Target, the Rossmann fold nucleotide-binding protein-like protein from Caldivirga: MQVAIAAHSGEYRDEHVKAVKDVIDGLTQCKPTILLGGYWGLMRVVADEAISRGLRVVLILPIENENIEAPKDAVIVRTGMEFRERSVVLVRSSDSLIAIGGAVGTIMEALLAYAMGKPTIVLKGTGFPTDRLELAFPDYVDDRRTSRILYVTNPREAGKLACISSGIQVKEQG

Starting nanobody, numbered sequentially: QVQLQESGGGLVQAGGSLRLSCAASGNISSIRDMGWYRQAPGKEREFVAAINRSGNPVYADSVKGRFTISRDNAKNTVYLQMNSLKPEDTAVYYCASNLTPYWGQGTQVTVSS

Predicted starting complex, target first:
Amino acid sequence: MQVAIAAHSGEYRDEHVKAVKDVIDGLTQCKPTILLGGYWGLMRVVADEAISRGLRVVLILPIENENIEAPKDAVIVRTGMEFRERSVVLVRSSDSLIAIGGAVGTIMEALLAYAMGKPTIVLKGTGFPTDRLELAFPDYVDDRRTSRILYVTNPREAGKLACISSGIQVKEQG
Amino acid sequence: QVQLQESGGGLVQAGGSLRLSCAASGNISSIRDMGWYRQAPGKEREFVAAINRSGNPVYADSVKGRFTISRDNAKNTVYLQMNSLKPEDTAVYYCASNLTPYWGQGTQVTVSS
Repeated sequence: MQVAIAAHSGEYRDEHVKAVKDVIDGLTQCKPTILLGGYWGLMRVVADEAISRGLRVVLILPIENENIEAPKDAVIVRTGMEFRERSVVLVRSSDSLIAIGGAVGTIMEALLAYAMGKPTIVLKGTGFPTDRLELAFPDYVDDRRTSRILYVTNPREAGKLACISSGIQVKEQG
Repeated sequence: QVQLQESGGGLVQAGGSLRLSCAASGNISSIRDMGWYRQAPGKEREFVAAINRSGNPVYADSVKGRFTISRDNAKNTVYLQMNSLKPEDTAVYYCASNLTPYWGQGTQVTVSS
């Protein structure tokens, strides 16, 4: 089982670190491989916490940052793609996606997961632009209903729901 | 399409037990998980429990240890055994497939003190 975690690439606060720890705690029930787009910002916090819990971490790196220093325990995938293209590989490779909070890149990855028919879980109450997704799209992004975006306030529940959500993938209607 | 039919709600005293049922019909092959959400008056809907095809359950923290979700694959039915009920468990309970609650009538559970 492979879970993509979309997380902010910029600055974050202590409450975001706590949310990451709680998401990972919920994920320990199924012990998934964690897929991340990089090793900076909140993504670094996710990677470090996942590794400390004995989870496998795969970093799907864009060409702009393919030579970053990463933990020896992480698997490095150098895609040769710019970061927007890389996000397609990240999301396609997952069984489900959790957005812990972020801006346009995190929103794009949530929408990609939705469009690909993958279970899509968005943490709200983060203070990031991803908090506005529920206002615009409370359940479905469009009439095709390729998936459903699940909005949660409890970070541990986000991890638990990602664990249960893997399985038969809904056909993409793209 | 999948049709879900809920049953088993009622009135019970605190400390008591109830068992909810949800039978699925229609396009059953599309179902990867089944479960329950609930909504108390004046509150947002909240996740209660779900179980996947492999029989692996997940519970909300508020019900863990008191509620047990189970699945009968031959009948395409999930059950929610609710023990040690508290007044805070009073809500309308909605069955869900693929983590998608069915926003029909639901089944009322009322726990009196």

Nothing was measured; all structures and effects on binding were a model's predictions.

The first mutant combined Asp33Asn in the binder's CDR1 with Asn52Ser in CDR2. Asp33 had grazed target Ile164 and Ser165, and Asn52 had rested against Ile164. Computed binding went down, so the starting design remained the incumbent. The model could not place the mutant reliably, which left no contacts to explain the loss.

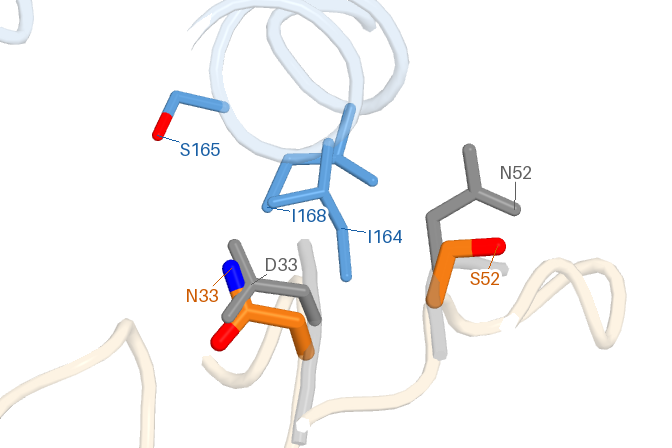
Asp33Asn and Asn52Ser near target Ile164, Ser165 and Ile168, with old side chains gray, new ones orange and target residues blue. These views use one predicted model apiece and draw its polar contacts as dashes; some don't hold up in repeat predictions, and the text doesn't count them.

Next came Arg53Lys and Leu99Gln. Arg53 had brushed target Ile168, while Leu99, in CDR3, had nestled among target Leu150, Leu161 and Ile164. This mutant ranked lower and had no dependable binding mode. A polar amide probably suited that hydrophobic patch poorly.

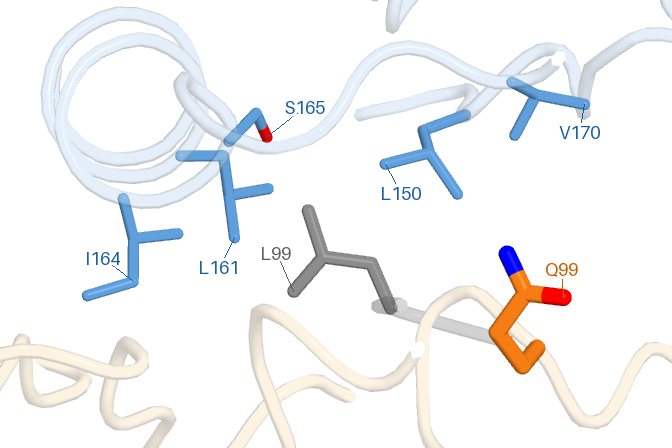
Leu99Gln overlaid on the incumbent's pose, near target Leu150, Leu161 and Ile164.

Asn52Ser was then paired with Tyr59Phe, both in CDR2. Asn52 had touched target Ile164, and the backbone of Tyr59 had hydrogen-bonded to target Lys160. The calculation disfavored the pair and left its placement uncertain. Phenylalanine can make the same backbone bond, so suspicion fell on the shorter serine.

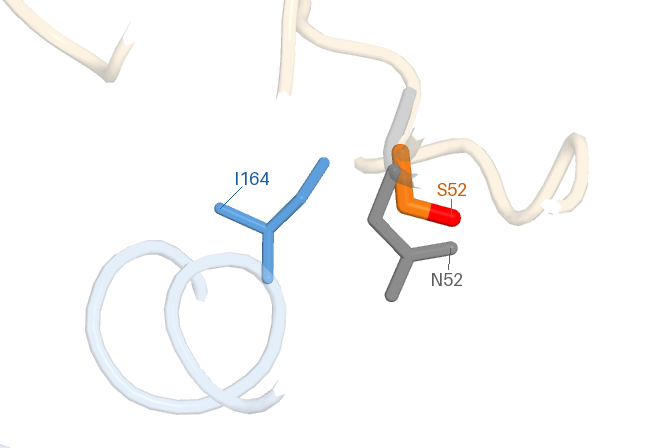
Asn52Ser beside target Ile164.

Ala50Pro and Ile51Pro changed two CDR2 residues that had only skimmed target Ile164. By the model, this mutant was less likely to bind. No clear pose emerged; consecutive prolines, which restrict the backbone and lack amide hydrogens, may have distorted the start of CDR2.

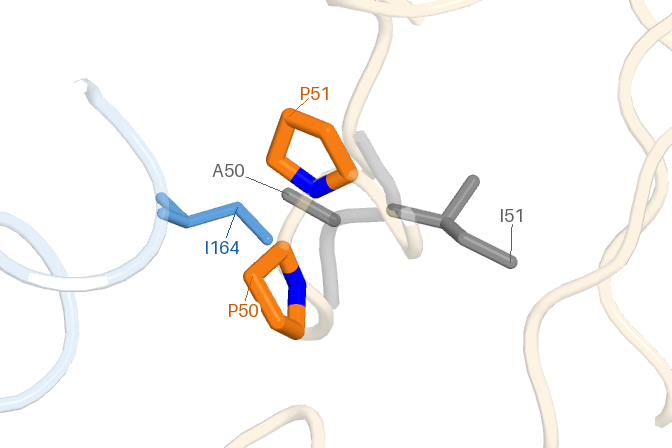
Ala50Pro and Ile51Pro overlaid on the incumbent's pose, beside target Ile164.

Val58Ile in CDR2 came with Pro101Ile in CDR3. Val58 had leaned on target Lys160 and Ile164, and Pro101 had grazed target Arg148. Computed binding was about unchanged, and the incumbent stayed. Ile58 added target Leu161, Ile101 reached target Ser147, and binder Thr100 traded packing against Arg148 for a backbone hydrogen bond. The extra contacts brought no evident net benefit.

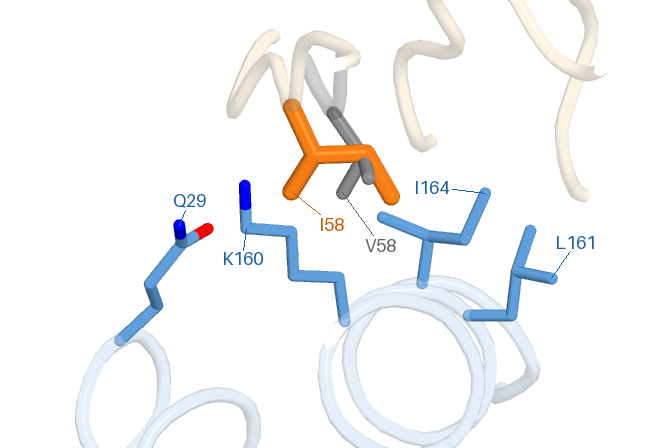
Val58Ile among target Gln29, Lys160, Leu161 and Ile164.

The next mutant carried Met34Ser in CDR1 and Asn56Leu in CDR2. Met34 had made no lasting target contact, and Asn56 had lightly touched target Ile164. The mutant ranked higher and became the incumbent. Leu56 now lay against Ile164, while Ser34 stayed off the interface. Elsewhere, binder Thr100 gained a backbone hydrogen bond to target Arg148, and binder Leu99 lost Ile164. Covering an isoleucine with a nonpolar side chain plausibly helped, although an indirect effect of Ser34 could not be excluded.

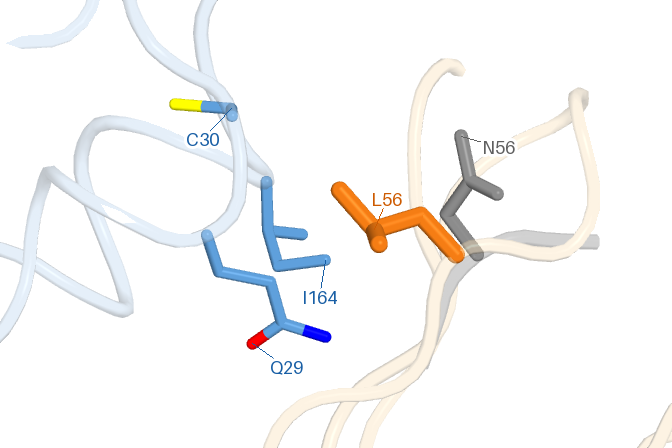
Asn56Leu near target Gln29, Cys30 and Ile164.

Ala50Met and Tyr59Trp enlarged two CDR2 side chains. Ala50 had sat against target Ile164, and Tyr59 had made its backbone bond to target Lys160. Computed binding fell sharply, and the model found no convincing pose. Methionine may have been too big for the alanine's space, though the tryptophan could also have interfered.

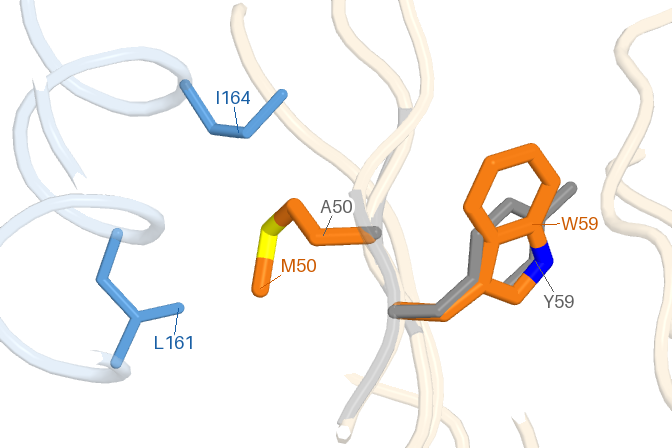
Ala50Met and Tyr59Trp overlaid on the incumbent's pose, near target Leu161 and Ile164.

Pro57Ala and Pro101Thr removed a proline each from CDR2 and CDR3. Pro57 had skimmed target Gln29, and Pro101 target Tyr140 and Arg148. The calculation strongly favored this mutant, making it the incumbent. Both new residues made only glancing contacts, but binder Asn52 gained a hydrogen bond to the backbone of target Ile164. Binder Leu56 and Arg32 reached target Cys163 and Pro119, respectively, while Thr100 stopped packing against Arg148. Freeing the backbone perhaps let other residues settle better.

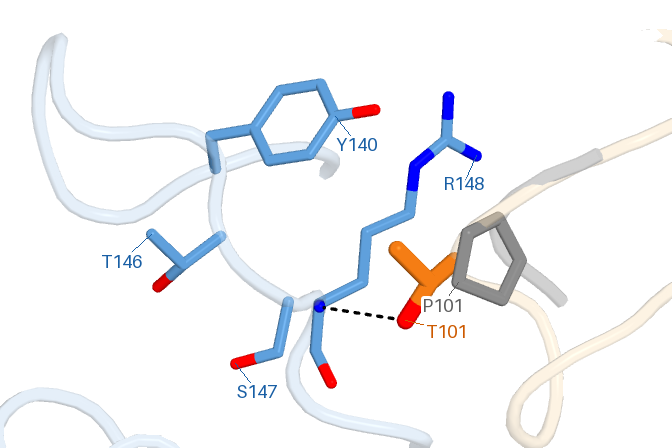
Pro101Thr near target Tyr140, Ser147 and Arg148.

Ser34Thr, Leu56Ser and Thr100Ala followed together. Ser34 had lacked a steady partner, Leu56 had covered target Cys163 and Ile164, and Thr100 had touched target Leu150. The replacements were predicted to destabilize the complex. Thr34 stayed off the interface, Ser56 hardly reached Ile164, and binder Glu44 lay near the like charge of target Glu134. Lost nonpolar packing probably outweighed new backbone hydrogen bonds from Ala100 and Thr101 to target Arg148 and Tyr140.

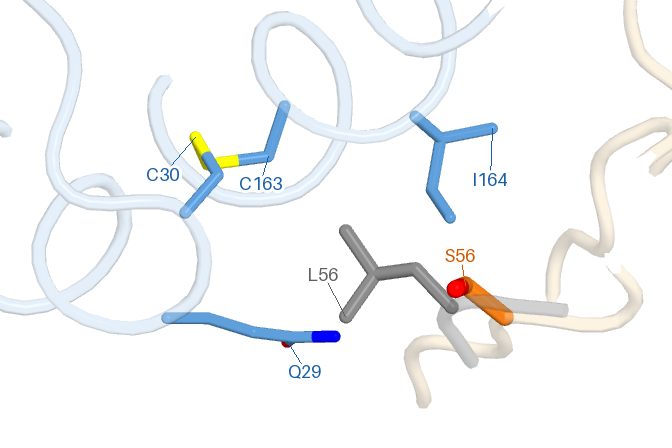
Leu56Ser near target Gln29, Cys30, Cys163 and Ile164.

Val58Ile returned alongside Thr101Glu. Val58 had contacted target Gln29, Lys160 and Ile164, and Thr101 had brushed target Tyr140, Ser147 and Arg148. The mutant ranked far lower. Ile58 exchanged Gln29 for Leu161, and Glu101 found no stable partner, not even Arg148. Binder Asn52 lost its hydrogen bond, and Arg32 and Leu99 lost target Pro119 and Ile121. Since Val58Ile had earlier appeared in a neutral mutant, the unpaired charge seemed the likelier cause, although the backgrounds differed.

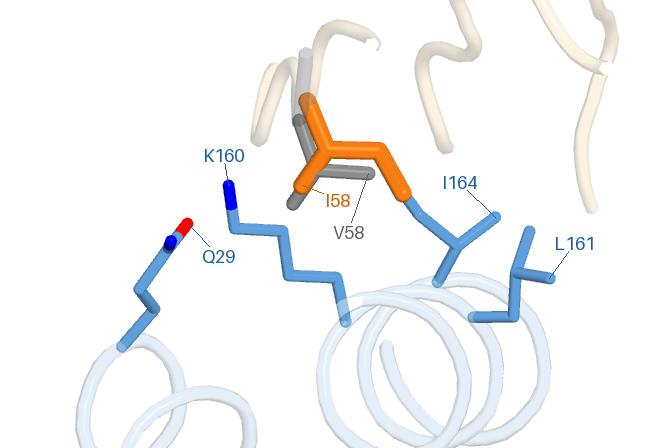
Val58Ile beside target Gln29, Lys160, Leu161 and Ile164.

Arg32Ser, Ala50Tyr and Leu99Thr altered all three CDRs. Arg32 had lain against target Pro119, Ala50 against target Ile164, and Leu99 among target Ile121, Leu150, Leu161 and Ser165. The model judged this mutant much less likely to bind and could not position it with confidence. Crowding at binder position 50 and a poorly filled hydrophobic patch at 99 were both plausible reasons.

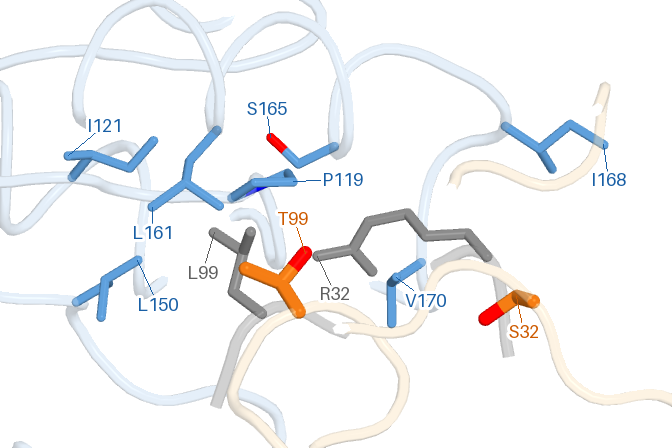
Leu99Thr and Arg32Ser overlaid on the incumbent's pose, near target Pro119, Ile121, Leu150 and Leu161.

Another mutant joined Arg32Tyr, Tyr59Lys and Thr101Tyr. Arg32 had touched target Pro119, Tyr59 had bonded to target Lys160, and Thr101 had grazed target Tyr140, Ser147 and Arg148. Computed binding went up, and all three replacements passed into the incumbent. Tyr32 lay against target Ile168 and Gln169, and Lys59 kept the backbone bond. Tyr101 pressed against Tyr140 and Ser147 and hydrogen-bonded to the backbone of target Arg145. The broad aromatic rings probably helped by covering these target loops, though neither was tested alone.

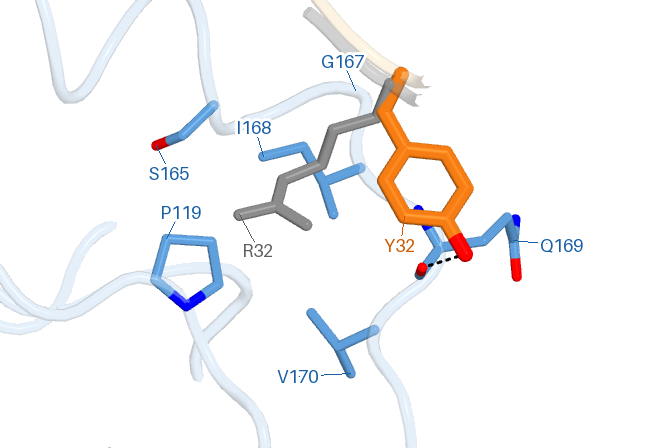
Arg32Tyr near target Pro119, Ile168 and Gln169.

Leu56Asn, Lys59Tyr and Tyr101Pro restored three starting residues. Leu56 had covered target Cys163 and Ile164, Lys59 had bonded to target Lys160, and Tyr101 had engaged target Tyr140, Arg145 and Ser147. This combination was strongly disfavored by the calculation. Asn56 only skimmed Ile164, Tyr59 kept the bond, and Pro101 touched Arg145 and made a backbone bond with target Arg148. Binder Asp33 gained hydrogen bonds to target Ser166, but these apparently could not repay the packing lost at binder positions 33, 56, 58, 99 and 101.

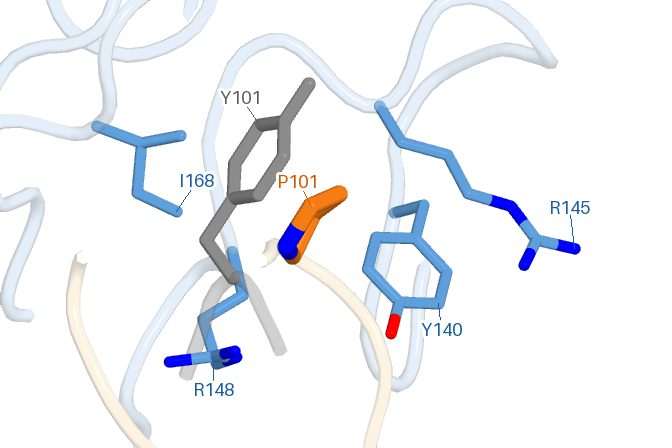
Tyr101Pro near target Tyr140, Arg145 and Arg148, with the old binder overlaid on the new pose.

Asn52Gln, Lys59Phe and Thr100Ile came next. Asn52 had touched target Ile164 and bonded to its backbone, while Lys59 and Thr100 had bonded through their own backbones to target Lys160 and Arg148. The mutant ranked lower. Phe59 and Ile100 kept those bonds, and Ile100 added packing against target Arg148 and Leu150. However, the longer Gln52 moved its bond to the backbone of target Cys163, and binder Tyr101 lost target Tyr140, suggesting a less comfortable fit.

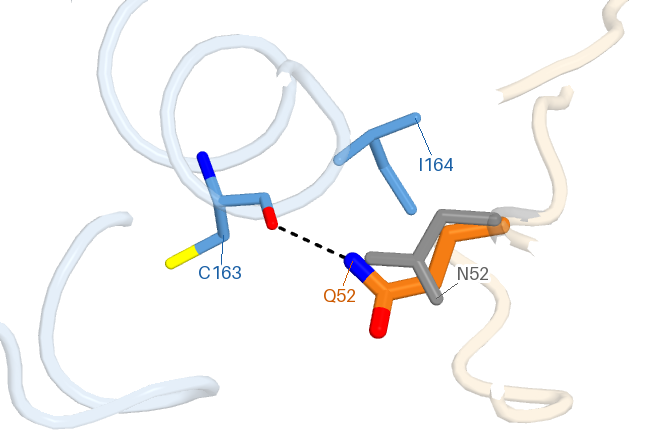
Asn52Gln beside target Cys163 and Ile164.

Leu56Arg, Thr100Ala and Tyr101Arg were then combined. On the target, Leu56 had contacted Cys163 and Ile164, Thr100 had bonded to Arg148, and Tyr101 had met Tyr140, Arg145 and Ser147. The replacements were predicted to destabilize the complex greatly. Arg56 kept the leucine's partners and added target Cys30 and a bond to the Gln29 backbone, and Ala100 retained its bond. Arg101 hydrogen-bonded to Tyr140 and Arg145 without the ring's packing, while binder Val58 and Leu99 lost target Gln29 and Ile121. Lost packing and added positive charge near target arginines may both have been costly.

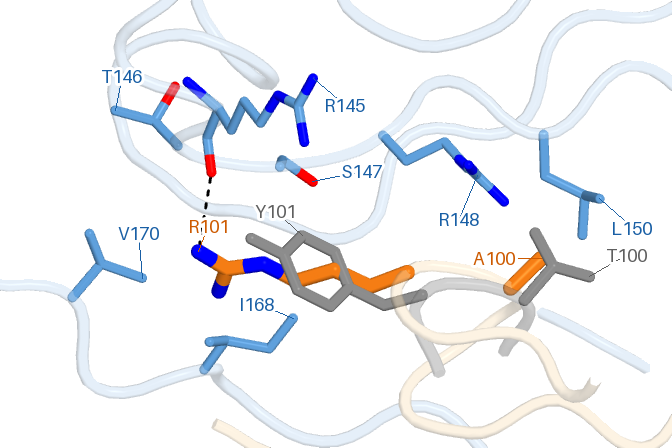
Tyr101Arg and Thr100Ala near target Arg145, Ser147, Arg148 and Leu150.

Tyr32Ser was paired with Tyr102Arg. Tyr32 had rested on target Ile168 and Gln169, whereas Tyr102, in CDR3, had no persistent target contact. Computed binding dropped steeply. Arg102 also lacked a partner, and binder Ser32 and Asp33 hydrogen-bonded to target Ser166. Binder Asn52 lost its bond to target Ile164, and Leu56 and Leu99 lost target Cys163 and Ile121. The ring at 32 may have helped seat the whole binder, though Arg102 could have acted indirectly.

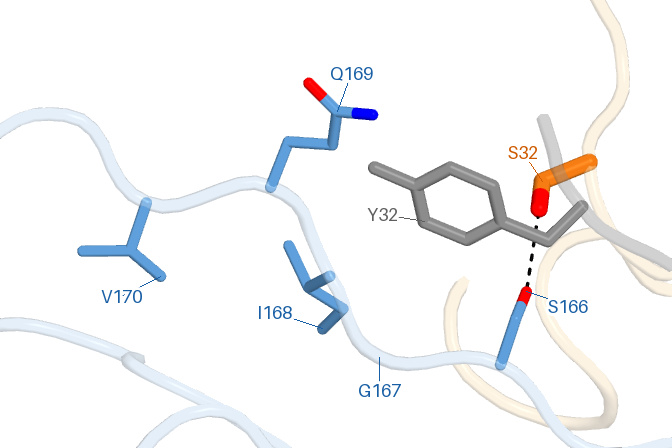
Tyr32Ser near target Ser166, Ile168 and Gln169.

The best design overall was the twelfth mutant, which ranked far higher than the start and had a confidently predicted interface. Relative to the start, it carried Arg32Tyr, Met34Ser, Asn56Leu, Pro57Ala, Tyr59Lys and Pro101Tyr.

Its sequence: QVQLQESGGGLVQAGGSLRLSCAASGNISSIYDSGWYRQAPGKEREFVAAINRSGLAVKADSVKGRFTISRDNAKNTVYLQMNSLKPEDTAVYYCASNLTYYWGQGTQVTVSS

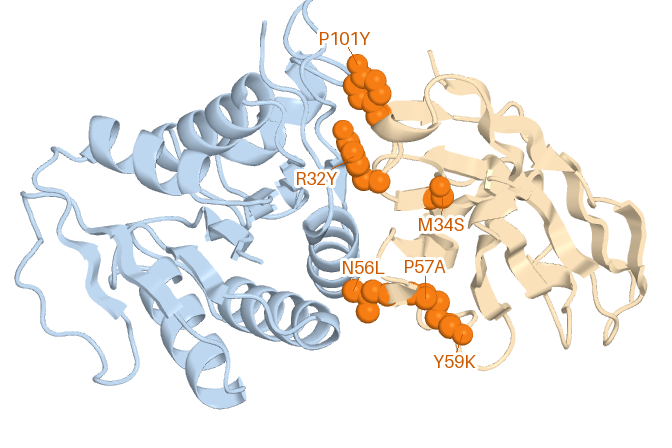
The whole final complex, with the target pale blue, the binder pale orange and side chains that differ from the start as orange spheres.

The predictions favored a binder that covered the target helix around Leu161 and Ile164 with mostly nonpolar side chains: a small alanine at 50, leucine at 56, valine at 58, framework Phe47, and a leucine at 99 that also reached target Ile121 and Leu150. Binder Asn52 supplied a hydrogen bond to the helix backbone, and framework Asp61 formed salt bridges with target Arg156 and Lys160. Binder positions 59 and 100 bonded through their backbones, which several side chains allowed. Tyrosines at 32 and 101 covered the flanking target loops.

Because replacements always came in groups, each preference remained an inference. The calculation disfavored mutants with bulk or proline at binder position 50, a shorter or longer residue at 52, polar residues at 56 or 99, serine at 32, or a charge or restored proline at 101. Mutants that gained hydrogen bonds while giving up leucine or tyrosine packing repeatedly ranked lower.